User: The target is a bacterial DUF7768 domain-containing protein, and the site is a patch of helices and loops mixing charged and hydrophobic side chains. The binder is an antibody Fv.

Target sequence: MTNKEYRPLVYICSKYRGDIKTNVENARKYCRFAIENMTIPIAPHLLYPQFMNDDDPNERYLAVHTINYVLLGKCRVLWVFGKEFSDGMQREIDIAKRRKMKIRYFSEEKEEQA

Starting Fv: VH: QVQLQQSGPRLVRPSQTLSLTCAISGDSVSAEGISWSWIRQSPSRGLEWLGRTKYKGSWIDDYAVSVKSRITVNPDTSRNQFTLQLNSVTPEDTALYYCARSESVLFQLGAYFDYWGQGTLVTVSS VL: QSALTQPASVSGSPGQSITISCTGTSSNPAFGEDLSWYQQHPDKAPKVLLYEVSKRPSGVSSRFSGSKSGNTASLTISGLQAEDQADYHCSSYLSPSDWVFGGGTKLTVL

Backbone model:
């Protein structure tokens, strides 16, 4: 019981830009997958666009250099979904590598990759 | 491949309205996260951003303070294009006008104009 | 004040490296992060060379590099070639209604 009640924080790294509607739907599925795998998913791209202004460069600066950076540092593991990585995804992966964080890669179908 | 094709008159008389059109291929004017801008260039002021339109559940427009009282940027989804209207022009509005595309998305830095129209030299004189 | 200051002209010989500066007057923290550089040949539209200070879009030569120190950004062109003769513009996105360009720099290849 005590071990199984602990769930590590996992940063969900997936596409947002481009087909935003589809990318949001996929990110929700990835978060559901993370819950089913005994983790607490953190998906900033599902939350912060709802109340931050992406047309304001200062808010985008805050999102990248404070919010994204801090939340990634609070997570145990980075989970990366998909084959093609946006600039934002690549930034998150690069940060995780520099911090020597564990990174797990998954297909869009949630199958772990080599 | 995204392409921007401009059209419109090249000579406009003072006090009239300057109108230019930018036709889009390879993308939609209503694509979410994409801004459609007008930028002009003159020897005295260089490159000058004028304004943009962007679809975010509804149409959002932003205009440079210097032209805000005279400018309108209108999308046209049926023709997949957007237009510039600049009212009450003077000879100081003589410039090479460009339309341009950019993307701005939360958690992304480095907004820039990735595609430009070919340019339209507009002369304002009697 | 959102003006960006560039030198009016620079010159160099083939094979040399040259640097073009772009200095802002704003202390806005987004200033240097939403900074881009454009190359413009005569009678052509500008073409992006760098975004986010130093990132190259696909298809842009690694001879073009960027950096920033304080309020000054720099574009460096290494291995200068004749086709690099053009105008160069810096730009920064400062607010939803404030997208500024530098005055431009004419590069002459001697």
């Amino acid at each position: 019981m005590t071990n199984k009640e602990y769930r590590p924080l996992v940063y969900i790294c997936s596409k947002y830009r481009g087909d935003i509607k589809t990318n949001v739907e996929n990110a929700r599925k990835y978060c559901r997958f993370a819950i089913e795998n005994m983790t607490i998913p953190i998906a900033p791209h599902l939350l912060y666009p709802q109340f931050m202004n992406d047309d304001d460069p200062n808010e985008r600066y805050l999102a990248v250099h404070t919010i994204n950076y801090v939340l990634l540092g609070k997570c145990r593991v980075l989970w990366v979904f998909g084959k093609e990585f946006s600039d934002g995804m690549q930034r998150e992966i690069d940060i995780a590598k520099r911090r020597k964080m564990k990174i797990r890669y998954f297909s869009e179908e949630k199958e772990e990759q080599a | 491949q995204v392409q921007l094709q401009q059209s419109g008159p090249r000579l406009v008389r003072p006090s009239q309205t300057l109108s230019l059109t930018c036709a889009i291929s390879g993308d939609s004017v209503s694509a979410e996260g994409i801004s459609w801008s007008w930028i002009r260039q003159s020897p005295s002021r260089g490159l000058e951003w004028l304004g943009r339109t962007k679809y975010k559940g509804s149409w959002i427009d932003d205009y440079a303070v210097s032209v805000k009282s005279r400018i309108t940027v209108n999308p046209d989804t049926s023709r997949n294009q957007f237009t510039l209207q600049l009212n009450s022009v003077t000879p100081e509005d003589t410039a090479l006008y460009y339309c341009a595309r950019s993307e701005s998305v939360l958690f992304q830095l480095g907004a820039y104009f990735d595609y430009w129209g070919q340019g339209t030299l507009v002369t304002v004189s009697s | 004040q959102s003006a960006l200051t560039q030198p009016a002209s620079v010159s160099g010989s083939p094979g040399q490296s040259i640097t073009i500066s772009c200095t802002g007057t704003s202390s806005n923290p987004a200033f240097g992060e939403d900074l881009s550089w454009y190359q413009q040949h005569p009678d052509k539209a500008p073409k992006v060379l760098l975004y986010e200070v130093s990132k190259r879009p696909s298809g842009v030569s690694s001879r073009f590099s960027g950096s920033k120190s304080g309020n000054t950004a720099s574009l460096t062109i290494s291995g200068l070639q004749a086709e690099d003769q053009a105008d160069y513009h810096c730009s920064s996105y400062l607010s939803p209604s404030d997208w500024v360009f530098g005055g431009g720099t004419k590069l002459t290849v001697l």

How do they meet?

Reply: The third binding loop of the heavy chain (HC) lies against target Y16, R17, Y48 and their neighbours. The light chain (LC) covers target P57 and Y61 and reaches R91. Numbering runs sequentially along each chain, not by an antibody scheme. All structures and outcomes here are predictions, so experiments might disagree.

User: With the starting design as parent, take K to Y at HC position 56 and E to Q at LC position 52. The lysine forms a salt bridge with target D54, the glutamate with target R91. What happens?

Reply: The mutant ranks worse. HC Y56 hydrogen-bonds to target Y16, while LC Q52 finds no lasting partner. Giving up charge pairs probably costs more than the new bond returns, though the two substitutions cannot be judged separately.

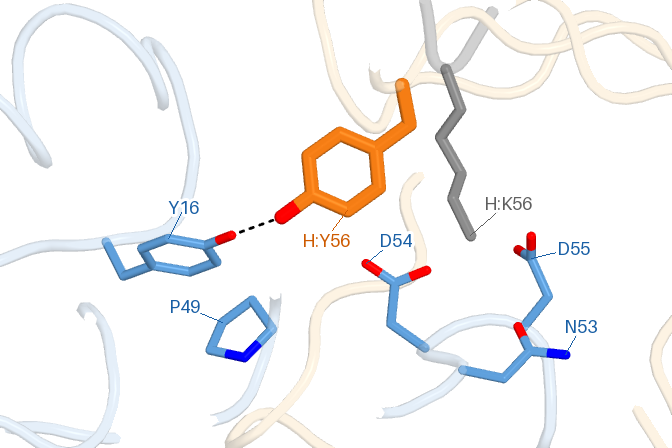
K to Y at HC position 56 near target Y16 and D54, with the old side chain gray, the new one orange and the target residues blue. Each close-up shows one of several predicted models, with close polar atoms joined by dashes; the text follows the consensus of the predictions, so the two can differ.

User: What about V to H at HC position 105 with L to E at HC position 106? The valine rests on target Y16 and R17, and the leucine sits among target Y48, P49, M52, D54, R60 and A63.

Reply: It ranks far worse. The complex cannot be modelled reliably, so there are no new contacts to interpret. One plausible cause is burying a negative charge in a largely hydrophobic spot beside target D54.

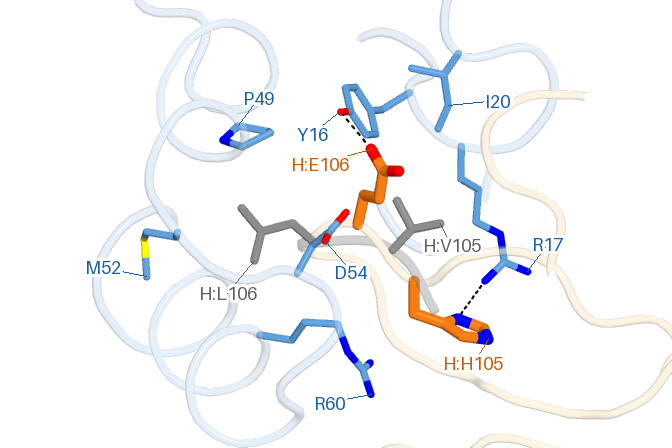
V to H at HC position 105 and L to E at HC position 106, with target Y16, R17, M52 and D54.

User: Suppose that leucine changes differently, L to M at HC position 106, alongside R to L at HC position 52, where the arginine pairs with target D55.

Reply: The ranking is about level, and the parent stays. HC M106 contacts target P49, M52, N53, R60 and A63, and its backbone bonds to D54. HC L52 makes no stable contact. Methionine seems a workable hydrophobic replacement, although a gain at one position could mask a loss at the other.

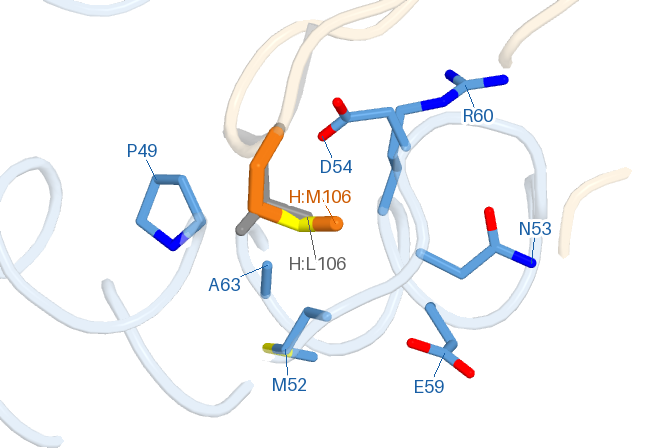
L to M at HC position 106, among target P49, M52, N53 and R60.

User: How about V to W at HC position 105, over target Y16 and R17, plus N to D at LC position 28, which only grazes target N58?

Reply: This mutant ranks better and becomes the parent. HC W105 keeps the valine's contacts, extends to target G18 and I20, and makes a backbone hydrogen bond to target R60. LC D28 hydrogen-bonds to target N58. The broad indole ring probably helps by covering more of the target loop, but either substitution may contribute.

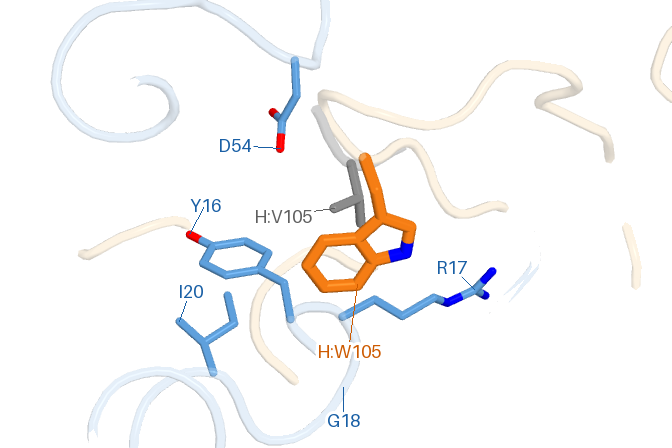
V to W at HC position 105, beside target Y16, R17, G18 and I20.

User: And L to W at HC position 109 alone? The leucine lies against target R60, V64 and H65.

Reply: That ranks worse. The tryptophan keeps those neighbours and adds target Y61, but LC A30 loses touch with target N58 and Y61. The larger ring may crowd the adjacent LC loop, gaining contact at its expense.

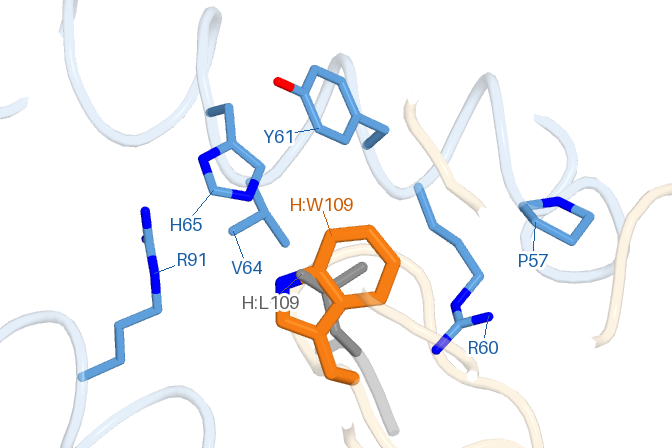
L to W at HC position 109, with target R60, Y61, V64 and H65.

User: HC E103 forms a salt bridge with target R17, and LC Y51, in the framework, hydrogen-bonds to target D87. What comes of E to R at HC position 103 with Y to F at LC position 51?

Reply: The pair ranks far worse. HC R103 puts a positive charge beside target R17, and LC F51 lacks the hydroxyl that reaches target D87. Repulsion and the missing bond are both likely costs.

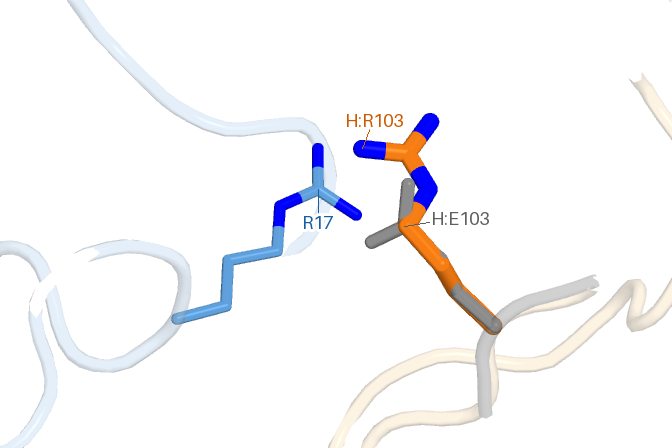
E to R at HC position 103, next to target R17.

User: Consider F to Y at HC position 107 and D to Q at LC position 34. The phenylalanine nestles among target P44, H45, Y48, A63, I67 and N68, and the aspartate pairs with target R60.

Reply: It ranks worse than the parent. HC Y107 shifts to contact target Y16, H45, P49 and A63, while LC Q34 touches target P57 and has no salt bridge. The pocket may accommodate a hydroxyl poorly, but the lost charge pair could also account for the result.

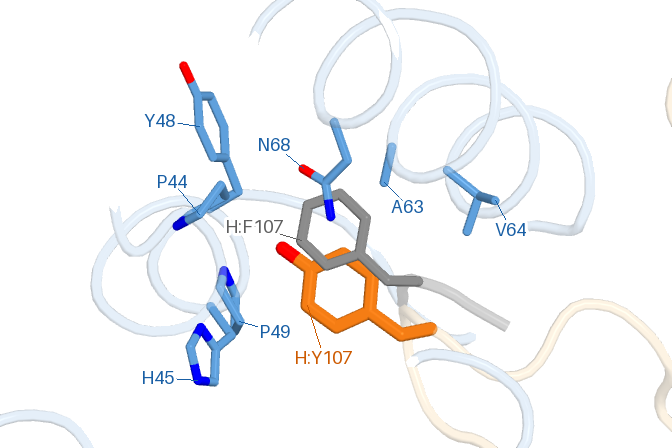
F to Y at HC position 107, among target P44, H45, Y48 and A63.

User: What of W to V at HC position 105, with L to I at LC position 94? The tryptophan spans target Y16, R17, G18 and I20, while the leucine just brushes target P57.

Reply: This one ranks worse. HC V105 reaches only target Y16 and R17, and LC I94 remains peripheral. Since the LC contact hardly changes, the result suggests that the tryptophan's wider coverage matters.

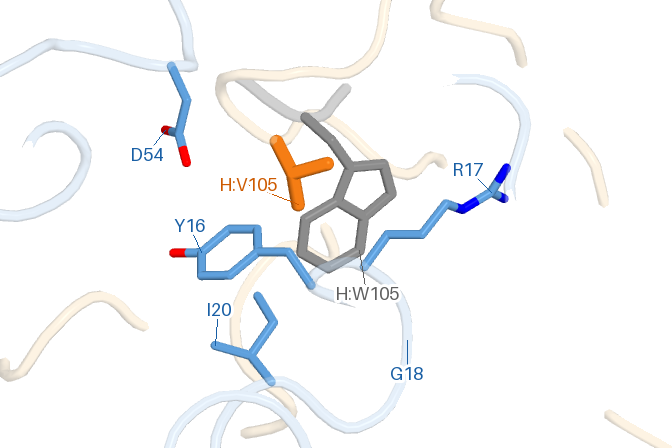
W to V at HC position 105, with target Y16, R17, G18 and I20.

User: Now Y to F at LC position 93 and L to G at LC position 94. The tyrosine lies on target D55 and P57 and bonds to the D55 backbone; the leucine skims target P57.

Reply: Together they rank worse. LC F93 keeps the packing without the hydrogen bond, although LC S97 picks up one to the same backbone. LC G94 stays marginal. The missing hydroxyl, or a loop loosened by glycine, could be responsible.

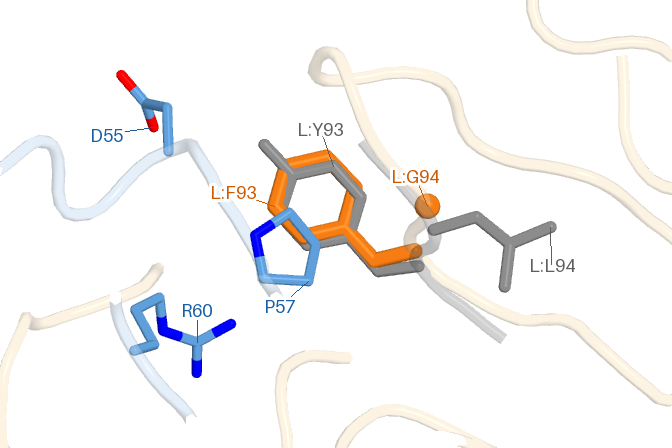
Y to F at LC position 93 and L to G at LC position 94, near target D55 and P57.

User: How does K to Y at HC position 56 fare with S to R at HC position 104? In this parent the lysine engages target N53, D54 and D55, and the serine bonds to the backbone of target D54.

Reply: The mutant ranks far worse, and its placement on the target is too uncertain to describe. Arginine may not fit where serine sits, close to target R60, and tyrosine removes a positive charge facing the acidic loop.

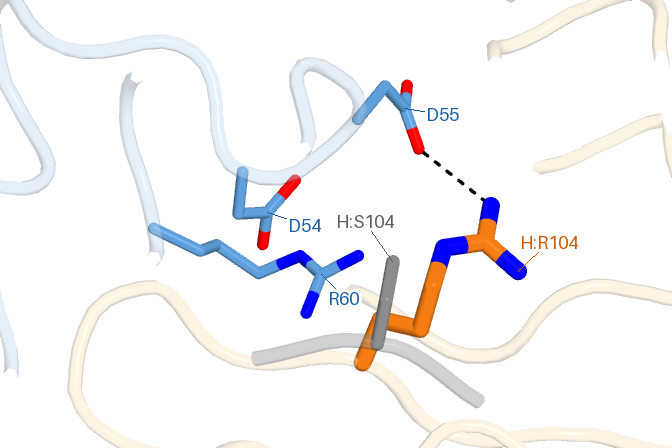
S to R at HC position 104, with target D54, D55 and R60.

User: Take E to R at LC position 52 and S to D at LC position 95. The glutamate pairs with target R91, and the serine is at the fringe of target D55 and P57.

Reply: That combination ranks worse. LC R52 now faces target R91 with a like charge, while LC D95 makes little contact. Turning attraction into repulsion is the likeliest explanation.

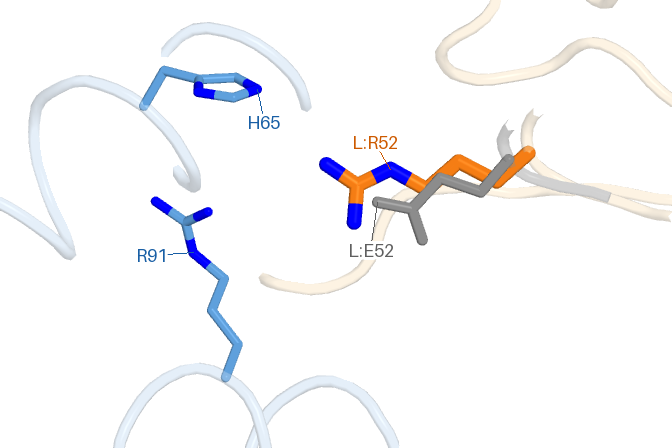
E to R at LC position 52, near target H65 and R91.

User: What does Q to E at HC position 108 do? The glutamine touches target R17 and G88, hydrogen-bonds to R17, and bonds through its backbone to target R60.

Reply: It ranks better and is carried forward. HC E108 forms a salt bridge with target R17 and hydrogen-bonds to target S86 and the G88 backbone. The gain belongs to this lone substitution, and those interactions apparently outweigh the nearby negative charge of target D87.

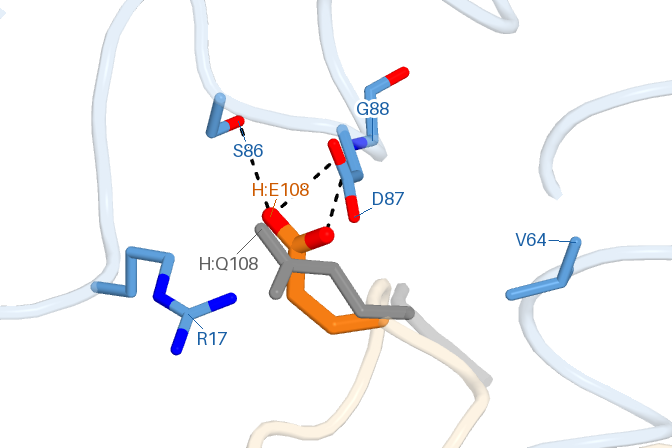
Q to E at HC position 108, with target R17, S86, D87 and G88.

User: And L to S at HC position 109 with E to Y at LC position 33? The leucine contacts target R60, V64 and H65; the glutamate rests on target Y61 and bonds to H65.

Reply: Ranking better, this mutant becomes the parent. HC S109 hydrogen-bonds to target D87, while LC Y33 lies across target R60, Y61 and V64. The substitutions may cooperate, with the aromatic ring taking over surface that the leucine vacates.

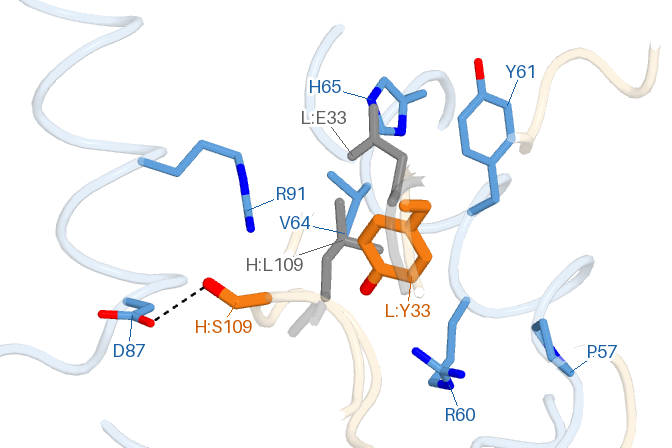
L to S at HC position 109 and E to Y at LC position 33, with target R60, Y61, V64 and D87.

User: From there, what about S to W at HC position 109, replacing the serine bonded to target D87?

Reply: The result ranks far worse. HC W109 leans on target R91, the serine's bond disappears, and LC Y33 loses target V64. Tryptophan here disturbs the LC contacts in both parents, which suggests it is too bulky.

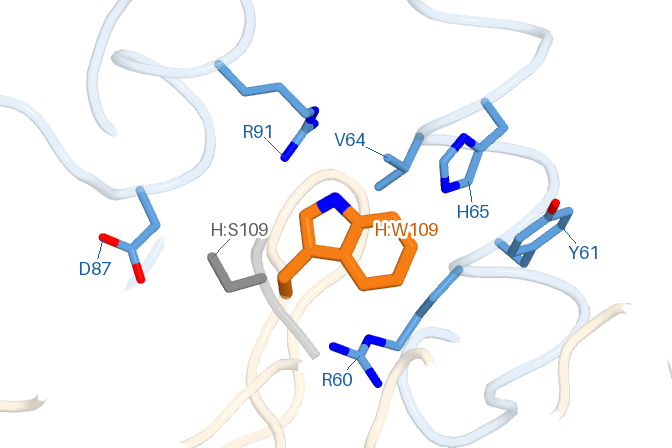
S to W at HC position 109, near target V64, D87 and R91.

User: Consider A to I at LC position 30 and Y to W at LC position 33. Both old residues touch target Y61, and the tyrosine also covers target R60 and V64.

Reply: They rank worse. LC I30 adds target N58 and LC W33 adds target H65, but LC P29 loses its backbone bond to target Y61, and LC Y93 loses packing against target D55 and R60. The extra bulk probably unsettles neighbouring interactions.

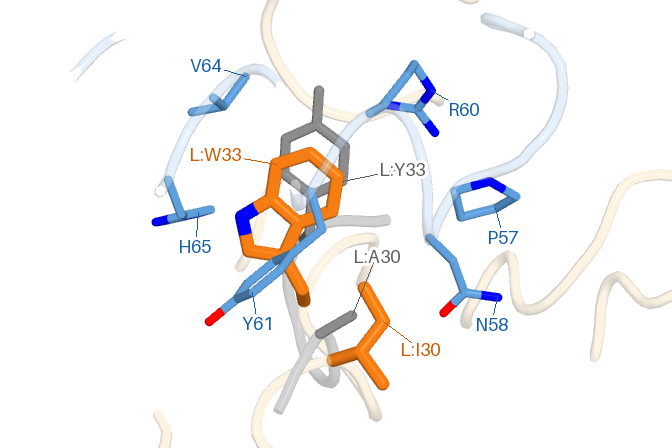
A to I at LC position 30 and Y to W at LC position 33, with target N58, Y61 and H65.

User: What follows from W to I at HC position 105 and Y to P at LC position 33? The tryptophan covers target Y16, R17, G18 and I20, the tyrosine target R60, Y61 and V64.

Reply: This mutant ranks far worse. HC I105 retains only target Y16 and R17, and LC P33 touches target P57 and Y61, while LC P29 and A30 lose interactions with target Y61. Removing both aromatic surfaces is the probable cost, and proline may also distort its loop.

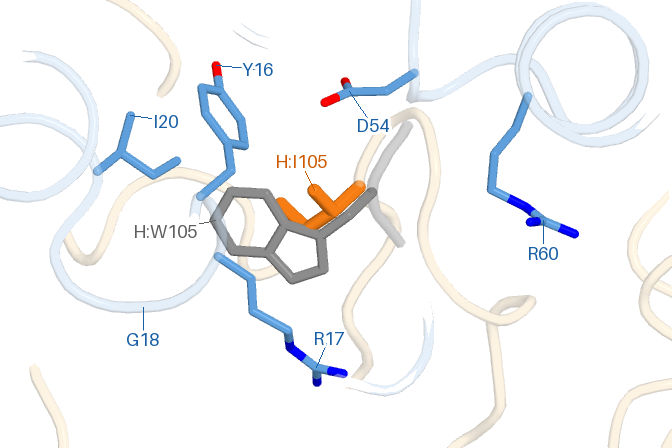
W to I at HC position 105, beside target Y16, R17, G18 and I20.

User: Which design comes out best overall?

Reply: The current parent, carrying HC W105, E108 and S109 with LC D28 and Y33. It ranks far better than the start, and its interface is modelled with confidence.

Its sequence: VH: QVQLQQSGPRLVRPSQTLSLTCAISGDSVSAEGISWSWIRQSPSRGLEWLGRTKYKGSWIDDYAVSVKSRITVNPDTSRNQFTLQLNSVTPEDTALYYCARSESWLFESGAYFDYWGQGTLVTVSS VL: QSALTQPASVSGSPGQSITISCTGTSSDPAFGYDLSWYQQHPDKAPKVLLYEVSKRPSGVSSRFSGSKSGNTASLTISGLQAEDQADYHCSSYLSPSDWVFGGGTKLTVL

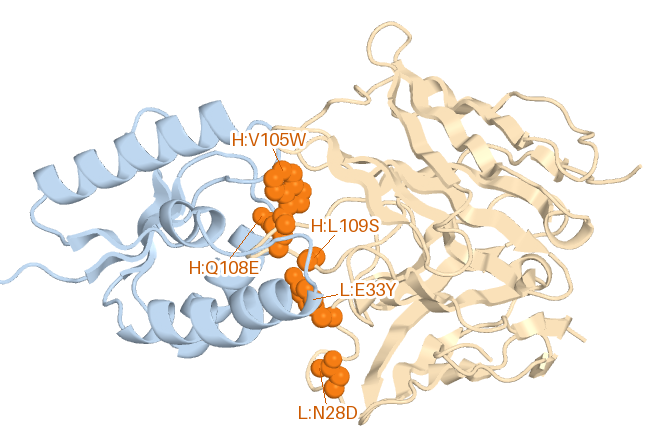
The whole final complex, with the target pale blue, the binder pale orange and side chains that differ from the start as orange spheres.

User: So what does this target want from a binder?

Reply: The predictions favor a hydrophobic centre in the third HC loop: a broad ring at HC 105 over target Y16 to I20, leucine or perhaps methionine at HC 106, and phenylalanine at HC 107 in the pocket by target H45 and Y48. Alongside it, they favor a small polar residue at HC 109 combined with tyrosine at LC 33.

Around that centre, they favor complementary charges. Acidic HC E103 and E108 meet target R17, LC D34 meets target R60, and LC E52 meets target R91, while HC K54 and K56 face target D54 and D55. HC S104, LC Y51 and LC Y93 supply hydrogen bonds that appear worth keeping.

The things to avoid are reversing those charges, placing an acid at HC 106, shrinking HC 105, and adding bulk at HC 104, HC 109 or the first LC loop. Most of these preferences are inferred from paired substitutions; only the predicted benefit of glutamate at HC 108 and the penalty for tryptophan at HC 109 are seen in isolation.